The target is calmodulin-A-like isoform X1 from the jellyfish Rhopilema esculentum, represented by this sequence: MLDATRREKLSEEQLREFHDAFCAFDRRQAGYILNTDIKQVMRSLGFNPTEQEVDNMCMKVDNDGNGQVDFNEFIDLMLELENPELDQQSYLDTFRAFDNTGKGYIQASLIREILLDVMGQREKDKQHIIRVFQLDKDRKVNFEEFKLMIAST

The site lies mainly on helices in the C-terminal half of the chain, where nonpolar and acidic side chains sit close together. The binder is a 120-residue nanobody with this starting sequence: QVQLQESGGGLVQPGGSLRLSCAASGSIWIPVLMGWYRQAPGKQREQVATITRRGRANYADSVKGRFTISRDNAKNTVYLQMNSLKPEDTAVYYCNAISLRPGRGPSSSWGQGTQVTVSS

Computed backbone of the complex, before any changes:
């Protein structure tokens, strides 16, 4: 059962996606998954952790070391992965990597591909972003639009 | 923070081949774009090739038909197969990885570089 503090830090779509992934591996409905399953659960959500990364994360949230991770602990693992960074420079570096011609824009088809990959199984969110930002059209996306799109994920 | 380790550089004769590798570690986020850049002495760094998670590749005009970029998403590793090498390809080659984190900003990481030298 997820407590209110953790629920506050997640969107409804993220919570549902994480919960569905967790439940797919908690087949007995025991309320936990095994440490050995965590890598595969994370891969189903679009992550690719190493065995060492999983071990390190589990040690941070499971002080008793019983090899079992409940849903609250799983959410703690997912939330601890976020690190603050310099927002403006990171956006510029990223935009320039996609701006192959150096002309100050990215083709919408490329951004659509990237966003669909990043958003995993969030189908309603995907369709919303595509519609709002007109990514199903043959258009060019400038830097300011790019920042808004990434921030909306 | 994603850490990138390049390997595979070296000295080769014109017309020869090299294969560069770059392994990403230290983050659970799968890079949405990986690429190779190069910088020759006295010149600005230039993009050589990029590849998306789904395999969509882009190449600089100067290397089209000679270089092939590929990636193994399970290993977070990108490769650059360099054929028909020319003296003009001499440079330090850098790996780059771009990650997007849901609910967070993007991340861009660079390797330390690997030297490729093409001379007779």
């Amino acid at each position: 059962m997820l407590d209110a503090t953790r629920r506050e830090k997640l969107s409804e779509e993220q919570l549902r996606e994480f919960h569905d992934a967790f439940c797919a591996f908690d087949r007995r409905q025991a309320g936990y998954i095994l440490n050995t399953d965590i890598k595969q659960v994370m891969r189903s959500l679009g992550f690719n952790p190493t065995e060492q990364e999983v071990d390190n994360m589990c040690m941070k949230v499971d002080n008793d070391g019983n090899g079992q991770v409940d849903f609250n602990e799983f959410i703690d693992l997912m939330l601890e992965l976020e690190n603050p960074e310099l927002d403006q420079q990171s956006y510029l570096d990223t935009f320039r990597a996609f701006d192959n011609t150096g002309k100050g824009y990215i083709q919408a088809s490329l951004i659509r591909e990237i966003l669909l990959d990043v958003m995993g199984q969030r189908e309603k969110d995907k369709q919303h972003i595509i519609r709002v930002f007109q990514l199903d059209k043959d258009r060019k996306v400038n830097f300011e639009e790019f920042k808004l799109m990434i921030a909306s994920t | 923070q994603v850490q990138l380790q390049e390997s595979g550089g070296g000295l080769v004769q014109p017309g020869g081949s090299l294969r560069l590798s770059c392994a990403a570690s230290g983050s659970i986020w799968i890079p949405v774009l990986m690429g190779w850049y190069r910088q020759a002495p006295g010149k600005q760094r230039e993009q050589v090739a990029t590849i998306t998670r789904r395999g969509r590749a882009n190449y600089a005009d100067s290397v089209k038909g000679r270089f092939t970029i590929s990636r193994d998403n399970a290993k977070n590793t990108v490769y650059l197969q360099m054929n028909s090498l020319k003296p003009e390809d001499t440079a330090v080659y850098y790996c780059n990885a771009i990650s997007l984190r849901p609910g967070r900003g993007p991340s861009s990481s660079w390797g330390q570089g690997t030297q490729v030298t093409v001379s007779s």

Residues are numbered sequentially along each chain, not by an antibody scheme. All structures and effects on binding are computed, and none has been tested experimentally. Each variant is made from and compared with the parent, the best design up to that point.

The first variant is R54->N/R56->K/L100->W. In CDR2, R54 forms a salt bridge with target D117, while R56 forms one with target E113 and hydrogen-bonds to S109. In CDR3, L100 rests against target V118 and I150. Compared with the parent, these mutations produce equivalent predicted binding, and they are not kept. The pose shifts, the D117 salt bridge and S109 bond disappear, and binder K56 still pairs with target E113. Binder W100 reaches target T94, M119, F146 and I150, which may offset the polar losses.

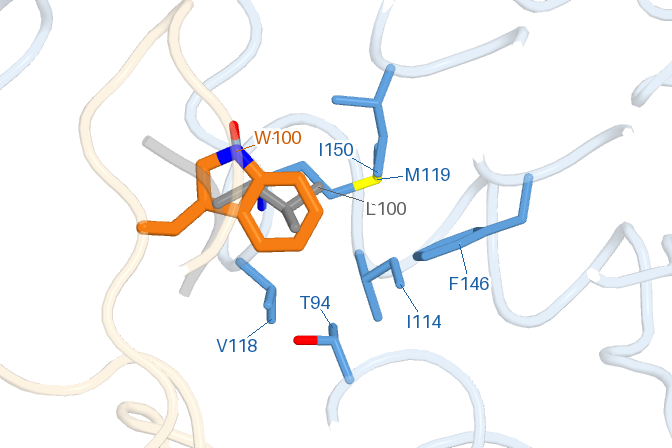
Binder L100->W, with the old side chain in gray, the new one in orange and target residues, including T94, M119, F146 and I150, in blue. In every panel, a dashed line is a polar contact in that particular model; the discussion ignores those that don't recur across predictions.

G103->R/R104->Y/S108->V changes CDR3 residues that only graze the target: G103 at T153, R104 at E82 and N83, and S108 at D93. With these mutations in place, the binder is predicted to outbind the parent, and it becomes the new parent. In a shifted pose, binder R103 forms a salt bridge with target E17, bonds to the L45 backbone and lies against F47. Binder Y104 meets target F47 and E82, and binder V108 meets target D93. Fuller contact plausibly explains the gain, though no single mutation can be credited.

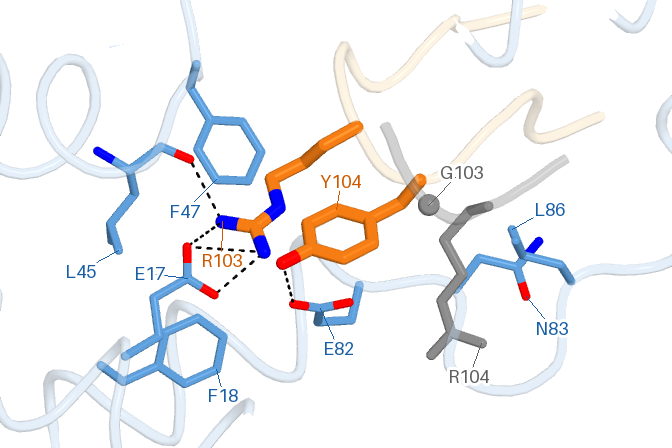
Binder G103->R/R104->Y near target E17, L45, F47 and E82.

I28->S/T52->S/R101->G alters each CDR. Binder I28 contacts target N56, M57, K60, E80 and L81, binder T52 hydrogen-bonds to target E113 and touches I114, and binder R101 lies against target N83. For this variant, the modeled association is strongly disfavored relative to the parent. No reliable pose emerges, so the idea that the smaller side chains give up packing remains conjecture.

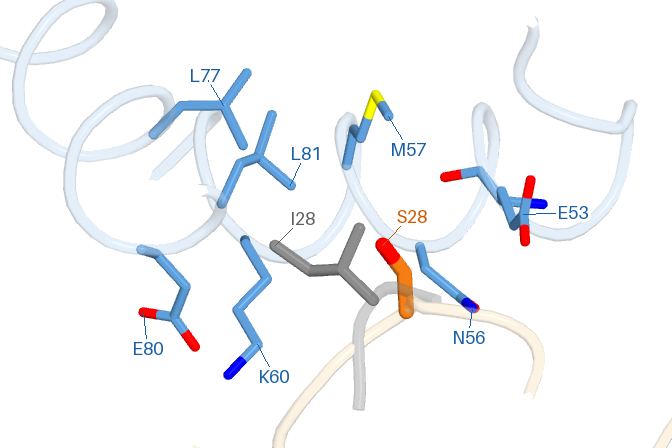
Binder I28->S, superposed on the parent's pose, near target N56, M57, K60, E80 and L81.

In R53->S/L100->I, the original CDR2 arginine forms a salt bridge with target E53 and bonds to the D117 backbone, while the leucine touches target V118 and I150. This pair is predicted to strengthen the interaction, and the variant becomes the parent. Binder S53 hydrogen-bonds to target D117, and binder I100 keeps the leucine's partners. Binder V32, R54 and P102 gain contact with target F98, L116 and V118, respectively, as binder I28 and W29 lose contacts. Together the mutations may seat the binder more closely on the C-terminal helices.

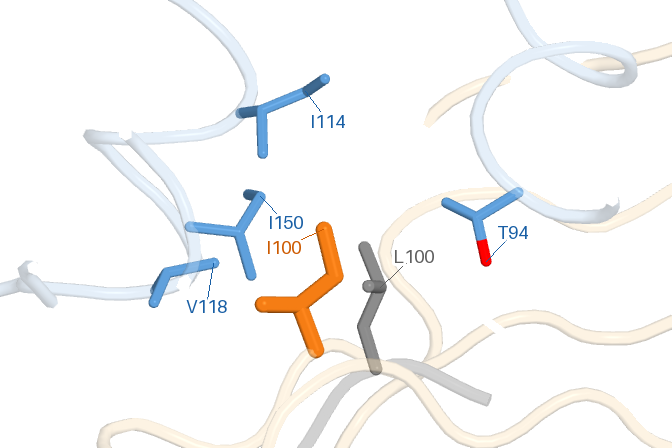
Binder L100->I among target T94, I114, V118 and I150.

I28->L/Y104->F replaces binder I28, now without a stable partner, and Y104, which now only brushes target E82, N83 and E85. The mutations produce computed binding equivalent to that of the parent, which is retained. Binder L28 touches target M57 and L81, while binder F104 makes no lasting contact. The tyrosine hydroxyl therefore seems dispensable here.

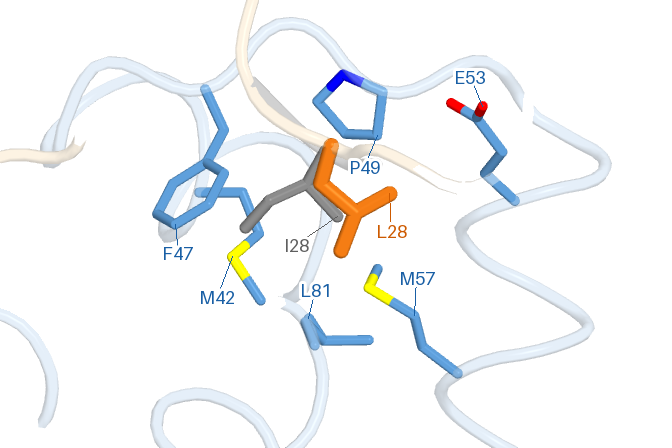
Binder I28->L near target F47, M57 and L81, with the parent superposed on the variant's pose.

G26->D/V108->F changes a CDR1 glycine with no persistent contact and a CDR3 valine that skims target S90, D93 and T94. With both in place, the modeled binder appears to match the parent, and neither is kept. Binder D26 finds no regular partner, and binder F108 lies on target D93 and T94. This polar surface may offer an aromatic ring little reward.

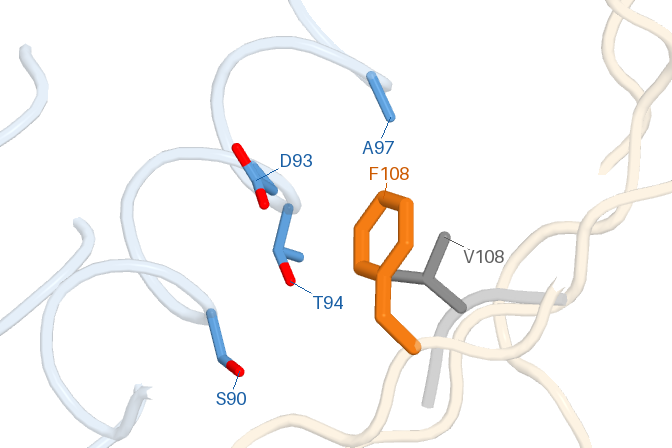
Binder V108->F beside target S90, D93, T94 and A97.

R56->L/I98->V/Y104->G removes the arginine that engages target S109, L110 and E113, shortens a CDR3 isoleucine resting on target T94, and deletes the ring near target N83. For this binder, the predicted association is disfavored relative to the parent. The pose shifts, with binder V98 still on target T94 and binder G104 grazing target N83. Binder L56 touches target E113 but can form neither a salt bridge nor a side-chain hydrogen bond. That loss may contribute, even though binder R54 now pairs with E113.

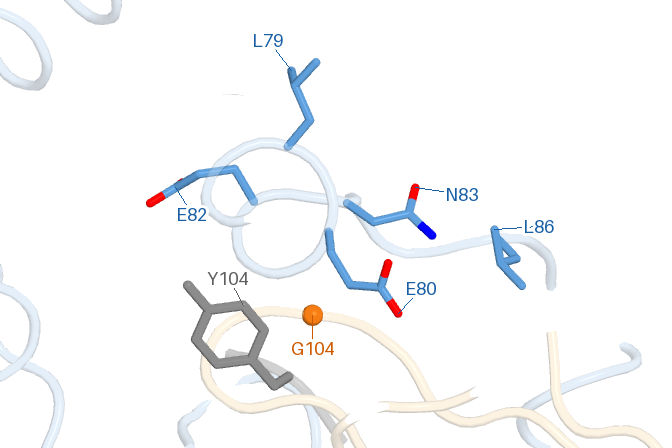
Binder Y104->G near target E80, E82, N83 and L86.

S53->E/P106->D replaces the serine bonded to target D117 and a CDR3 proline nestled against target S90, Y91 and T94. The pair is expected to weaken the interaction greatly. The variant cannot be placed with confidence, but new carboxylates near an acidic surface and loss of the proline ring are both plausible causes.

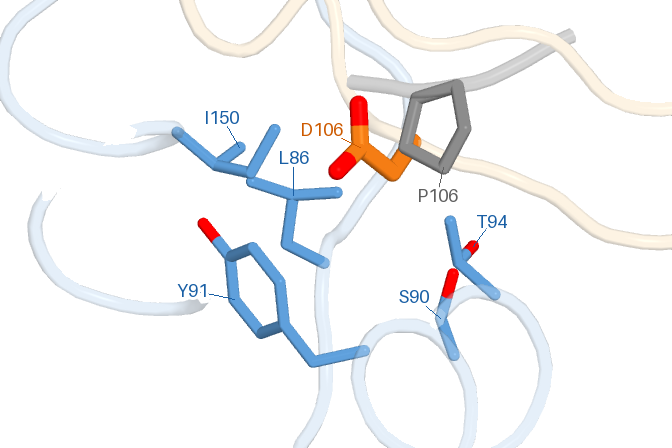
Binder P106->D with target S90, Y91 and T94.

In W29->L/T52->W, the original CDR1 tryptophan has no stable contact, whereas the threonine hydrogen-bonds to target E113. Compared with the parent, the mutations produce looser predicted binding. Binder L29 reaches target L81, and binder W52 reaches target F98, L110 and I114. However, the threonine's bond is lost, as are those from binder R56 to target S109 and from framework Q47 to the target A97 backbone. The bulky ring may gain nonpolar contact at its neighbors' expense.

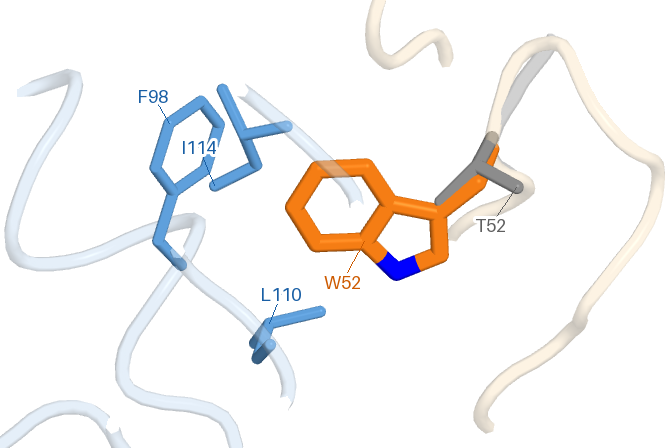
Binder T52->W near target F98, L110 and I114, with the parent superposed on the variant's pose.

I98->L/P106->F changes binder residues that both lean on target T94, the proline also meeting S90 and Y91. With these mutations in place, the binder is predicted to underperform the parent by a wide margin. There is no dependable pose to interpret. Both replacements are nonpolar, which suggests that shape or loop conformation matters beyond hydrophobicity.

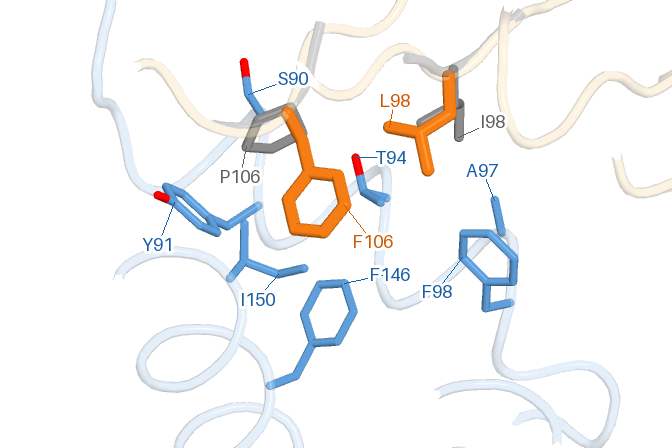
Binder I98->L/P106->F, superposed on the parent's pose, near target S90, Y91, T94 and A97.

R103->E/Y104->Q alters binder residues that only lightly touch the target, the arginine at T153 and the tyrosine at E82, N83 and E85. The computed association of this variant is less favorable than the parent's. In a shifted pose, binder E103 still grazes target T153, and binder Q104 gains a hydrogen bond to target N83. These contacts do not explain the decline, although charge reversal near an acidic target might.

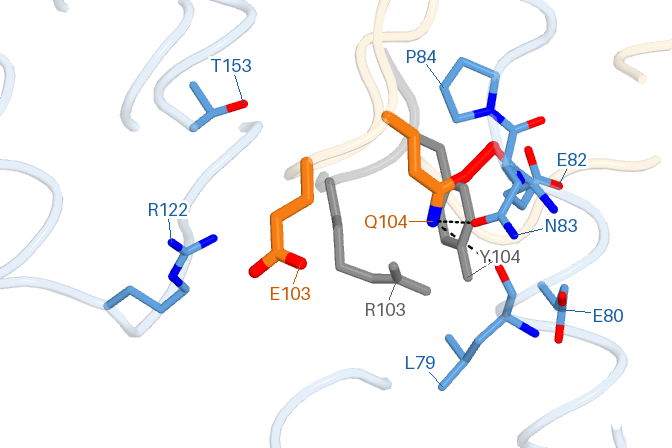
Binder R103->E/Y104->Q near target E82, N83, R122 and T153.

I28->L/R54->I exchanges the unengaged CDR1 isoleucine and an arginine lying along target E113 and L116. The predicted effect is a much weaker interaction. Binder L28 meets target F47, M57 and L81, binder I54 keeps only target E113, and binder T52 no longer packs against that glutamate. Since I28->L is tolerated alongside Y104->F, suspicion falls on R54->I. Asparagine is tolerated at position 54 in the first variant, so the cause may be a branched, nonpolar side chain at an acidic surface more than the lost charge.

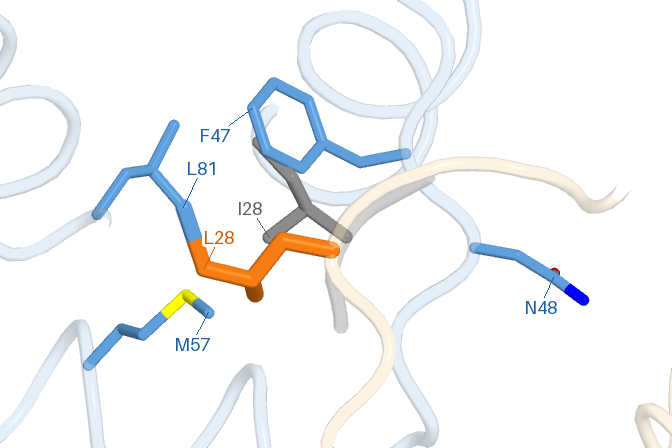
Binder I28->L near target F47, N48, M57 and L81, with the parent superposed on the variant's pose.

R103->H/P106->R replaces the arginine near target T153 and the proline on target S90, Y91 and T94. These mutations produce far looser computed binding than the parent shows. No trustworthy pose is found, but a long, charged side chain may be a poor substitute for the compact proline.

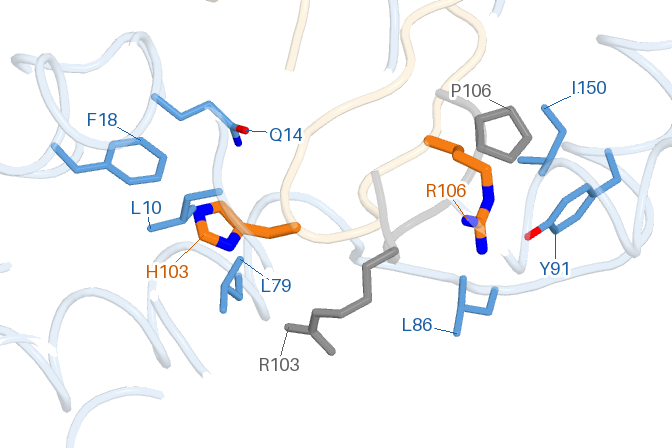
Binder R103->H/P106->R, superposed on the parent's pose, near target Q14, F18, L86 and Y91.

G26->P/S53->G/P106->G changes the unengaged CDR1 glycine, the serine bonded to target D117 and the proline beside target Y91. With all three in place, the binder is expected to fall far short of the parent. Its placement is uncertain. The new glycines remove contacting side chains and may also make their loops more flexible.

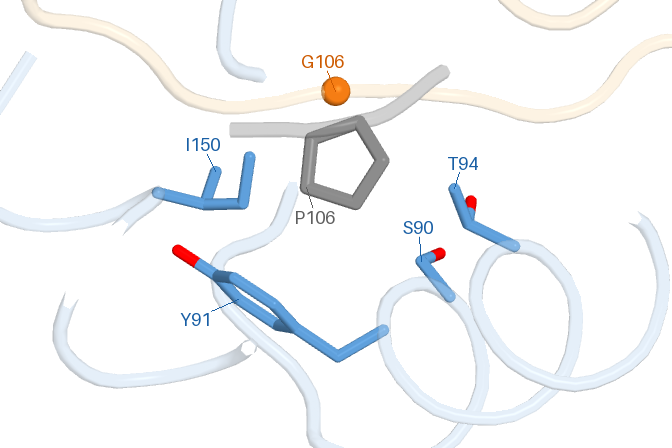
Binder P106->G, superposed on the parent's pose, near target S90, Y91, T94 and I150.

G26->A/L33->I/P102->Y alters the same CDR1 glycine, a CDR1 leucine on target A97 and F98, and a CDR3 proline on target V118. For this binder, the modeled association is disfavored relative to the parent. Binder A26 grazes target K60, binder I33 keeps the leucine's partners, and binder Y102 turns to target G46, F47 and T153. Hydrogen bonds from binder Q47 to target A97 and binder R56 to target S109 are lost, which may outweigh the contacts gained by CDR1.

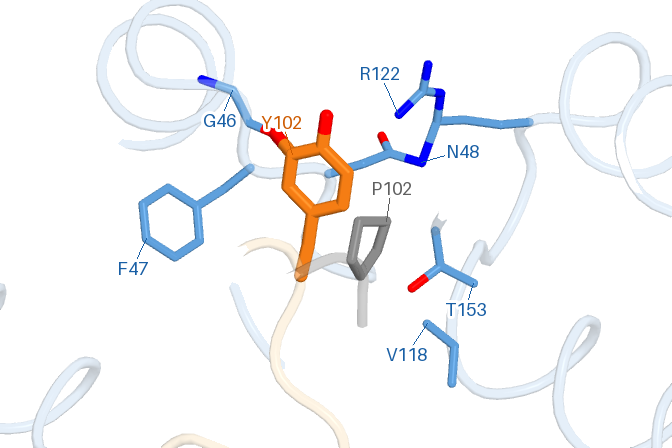
Binder P102->Y among target G46, F47, V118 and T153.

In V32->H/R101->L/P106->H, the original valine touches target F98 and D117, the arginine bonds to the target E82 backbone, and the proline meets target S90, Y91 and T94. The combination is predicted to weaken the interaction sharply. The pose shifts, with binder H32 on target V118, binder H106 on target L86 and Y91, and binder L101 making only glancing contacts. Binder T52 and S53 lose their bonds to target E113 and D117, suggesting that the disturbance spreads to CDR2.

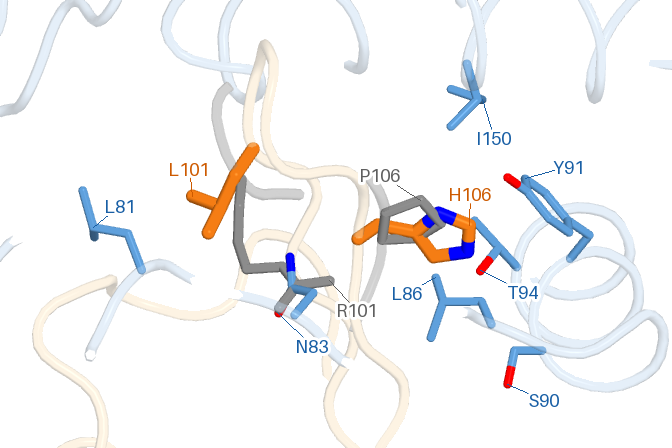
Binder R101->L/P106->H near target L81, L86, Y91 and T94, with the parent superposed on the variant's pose.

I100->L/V108->I restores leucine where isoleucine touches target V118 and I150, and enlarges the valine skimming target S90, D93 and T94. Compared with the parent, the mutations produce looser predicted binding. Binder L100 keeps the same partners, and binder I108 settles against target S90 and D93, so the contacts offer no clear explanation. A preference for isoleucine at position 100 would fit the gain from R53->S/L100->I, but neither variant isolates it.

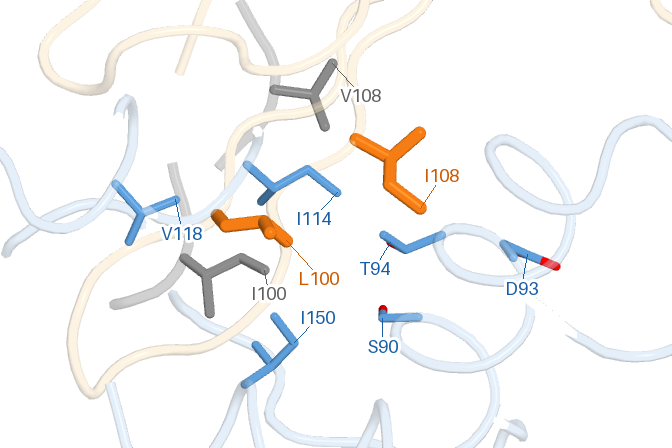
Binder I100->L/V108->I near target S90, D93, V118 and I150.

The best design overall carries R53->S/L100->I/G103->R/R104->Y/S108->V. It is predicted to bind far better than the starting nanobody, with moderate confidence in the modeled interface. Its sequence is: QVQLQESGGGLVQPGGSLRLSCAASGSIWIPVLMGWYRQAPGKQREQVATITSRGRANYADSVKGRFTISRDNAKNTVYLQMNSLKPEDTAVYYCNAISIRPRYGPSVSWGQGTQVTVSS

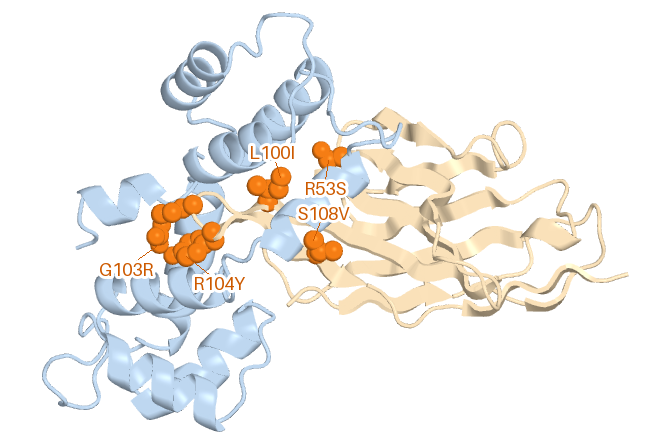
The whole final complex, with the target in pale blue, the binder in pale orange and side chains that differ from the start as orange spheres.

The predictions favor a binder that meets the target's acidic E113 and D117 with a polar CDR2. This means small hydrogen-bonding side chains at binder T52 and S53, a polar or basic one at position 54, and a positive charge at position 56, where arginine also reaches target S109. Compact nonpolar residues carry much of the remaining interface: binder V32 and L33 around target F98, I98 on target T94, I100 and P102 around target V118, and P106 on target S90, Y91 and T94. Binder Q47 and R101 add hydrogen bonds to the target backbone. At the edge, the favored binder combination is R103, an aromatic residue at 104 and V108, with phenylalanine also tolerated at 108.

The predictions argue most consistently against replacing binder P106, since every variant that does so fares far worse, although each also carries other mutations. With the same caveat, they disfavor nonpolar residues at binder positions 54 and 56, bulky rings at 52 and 102, and acidic residues at 53 and 103. Extra contacts alone do not reliably improve predicted binding, particularly when existing hydrogen bonds are lost in exchange.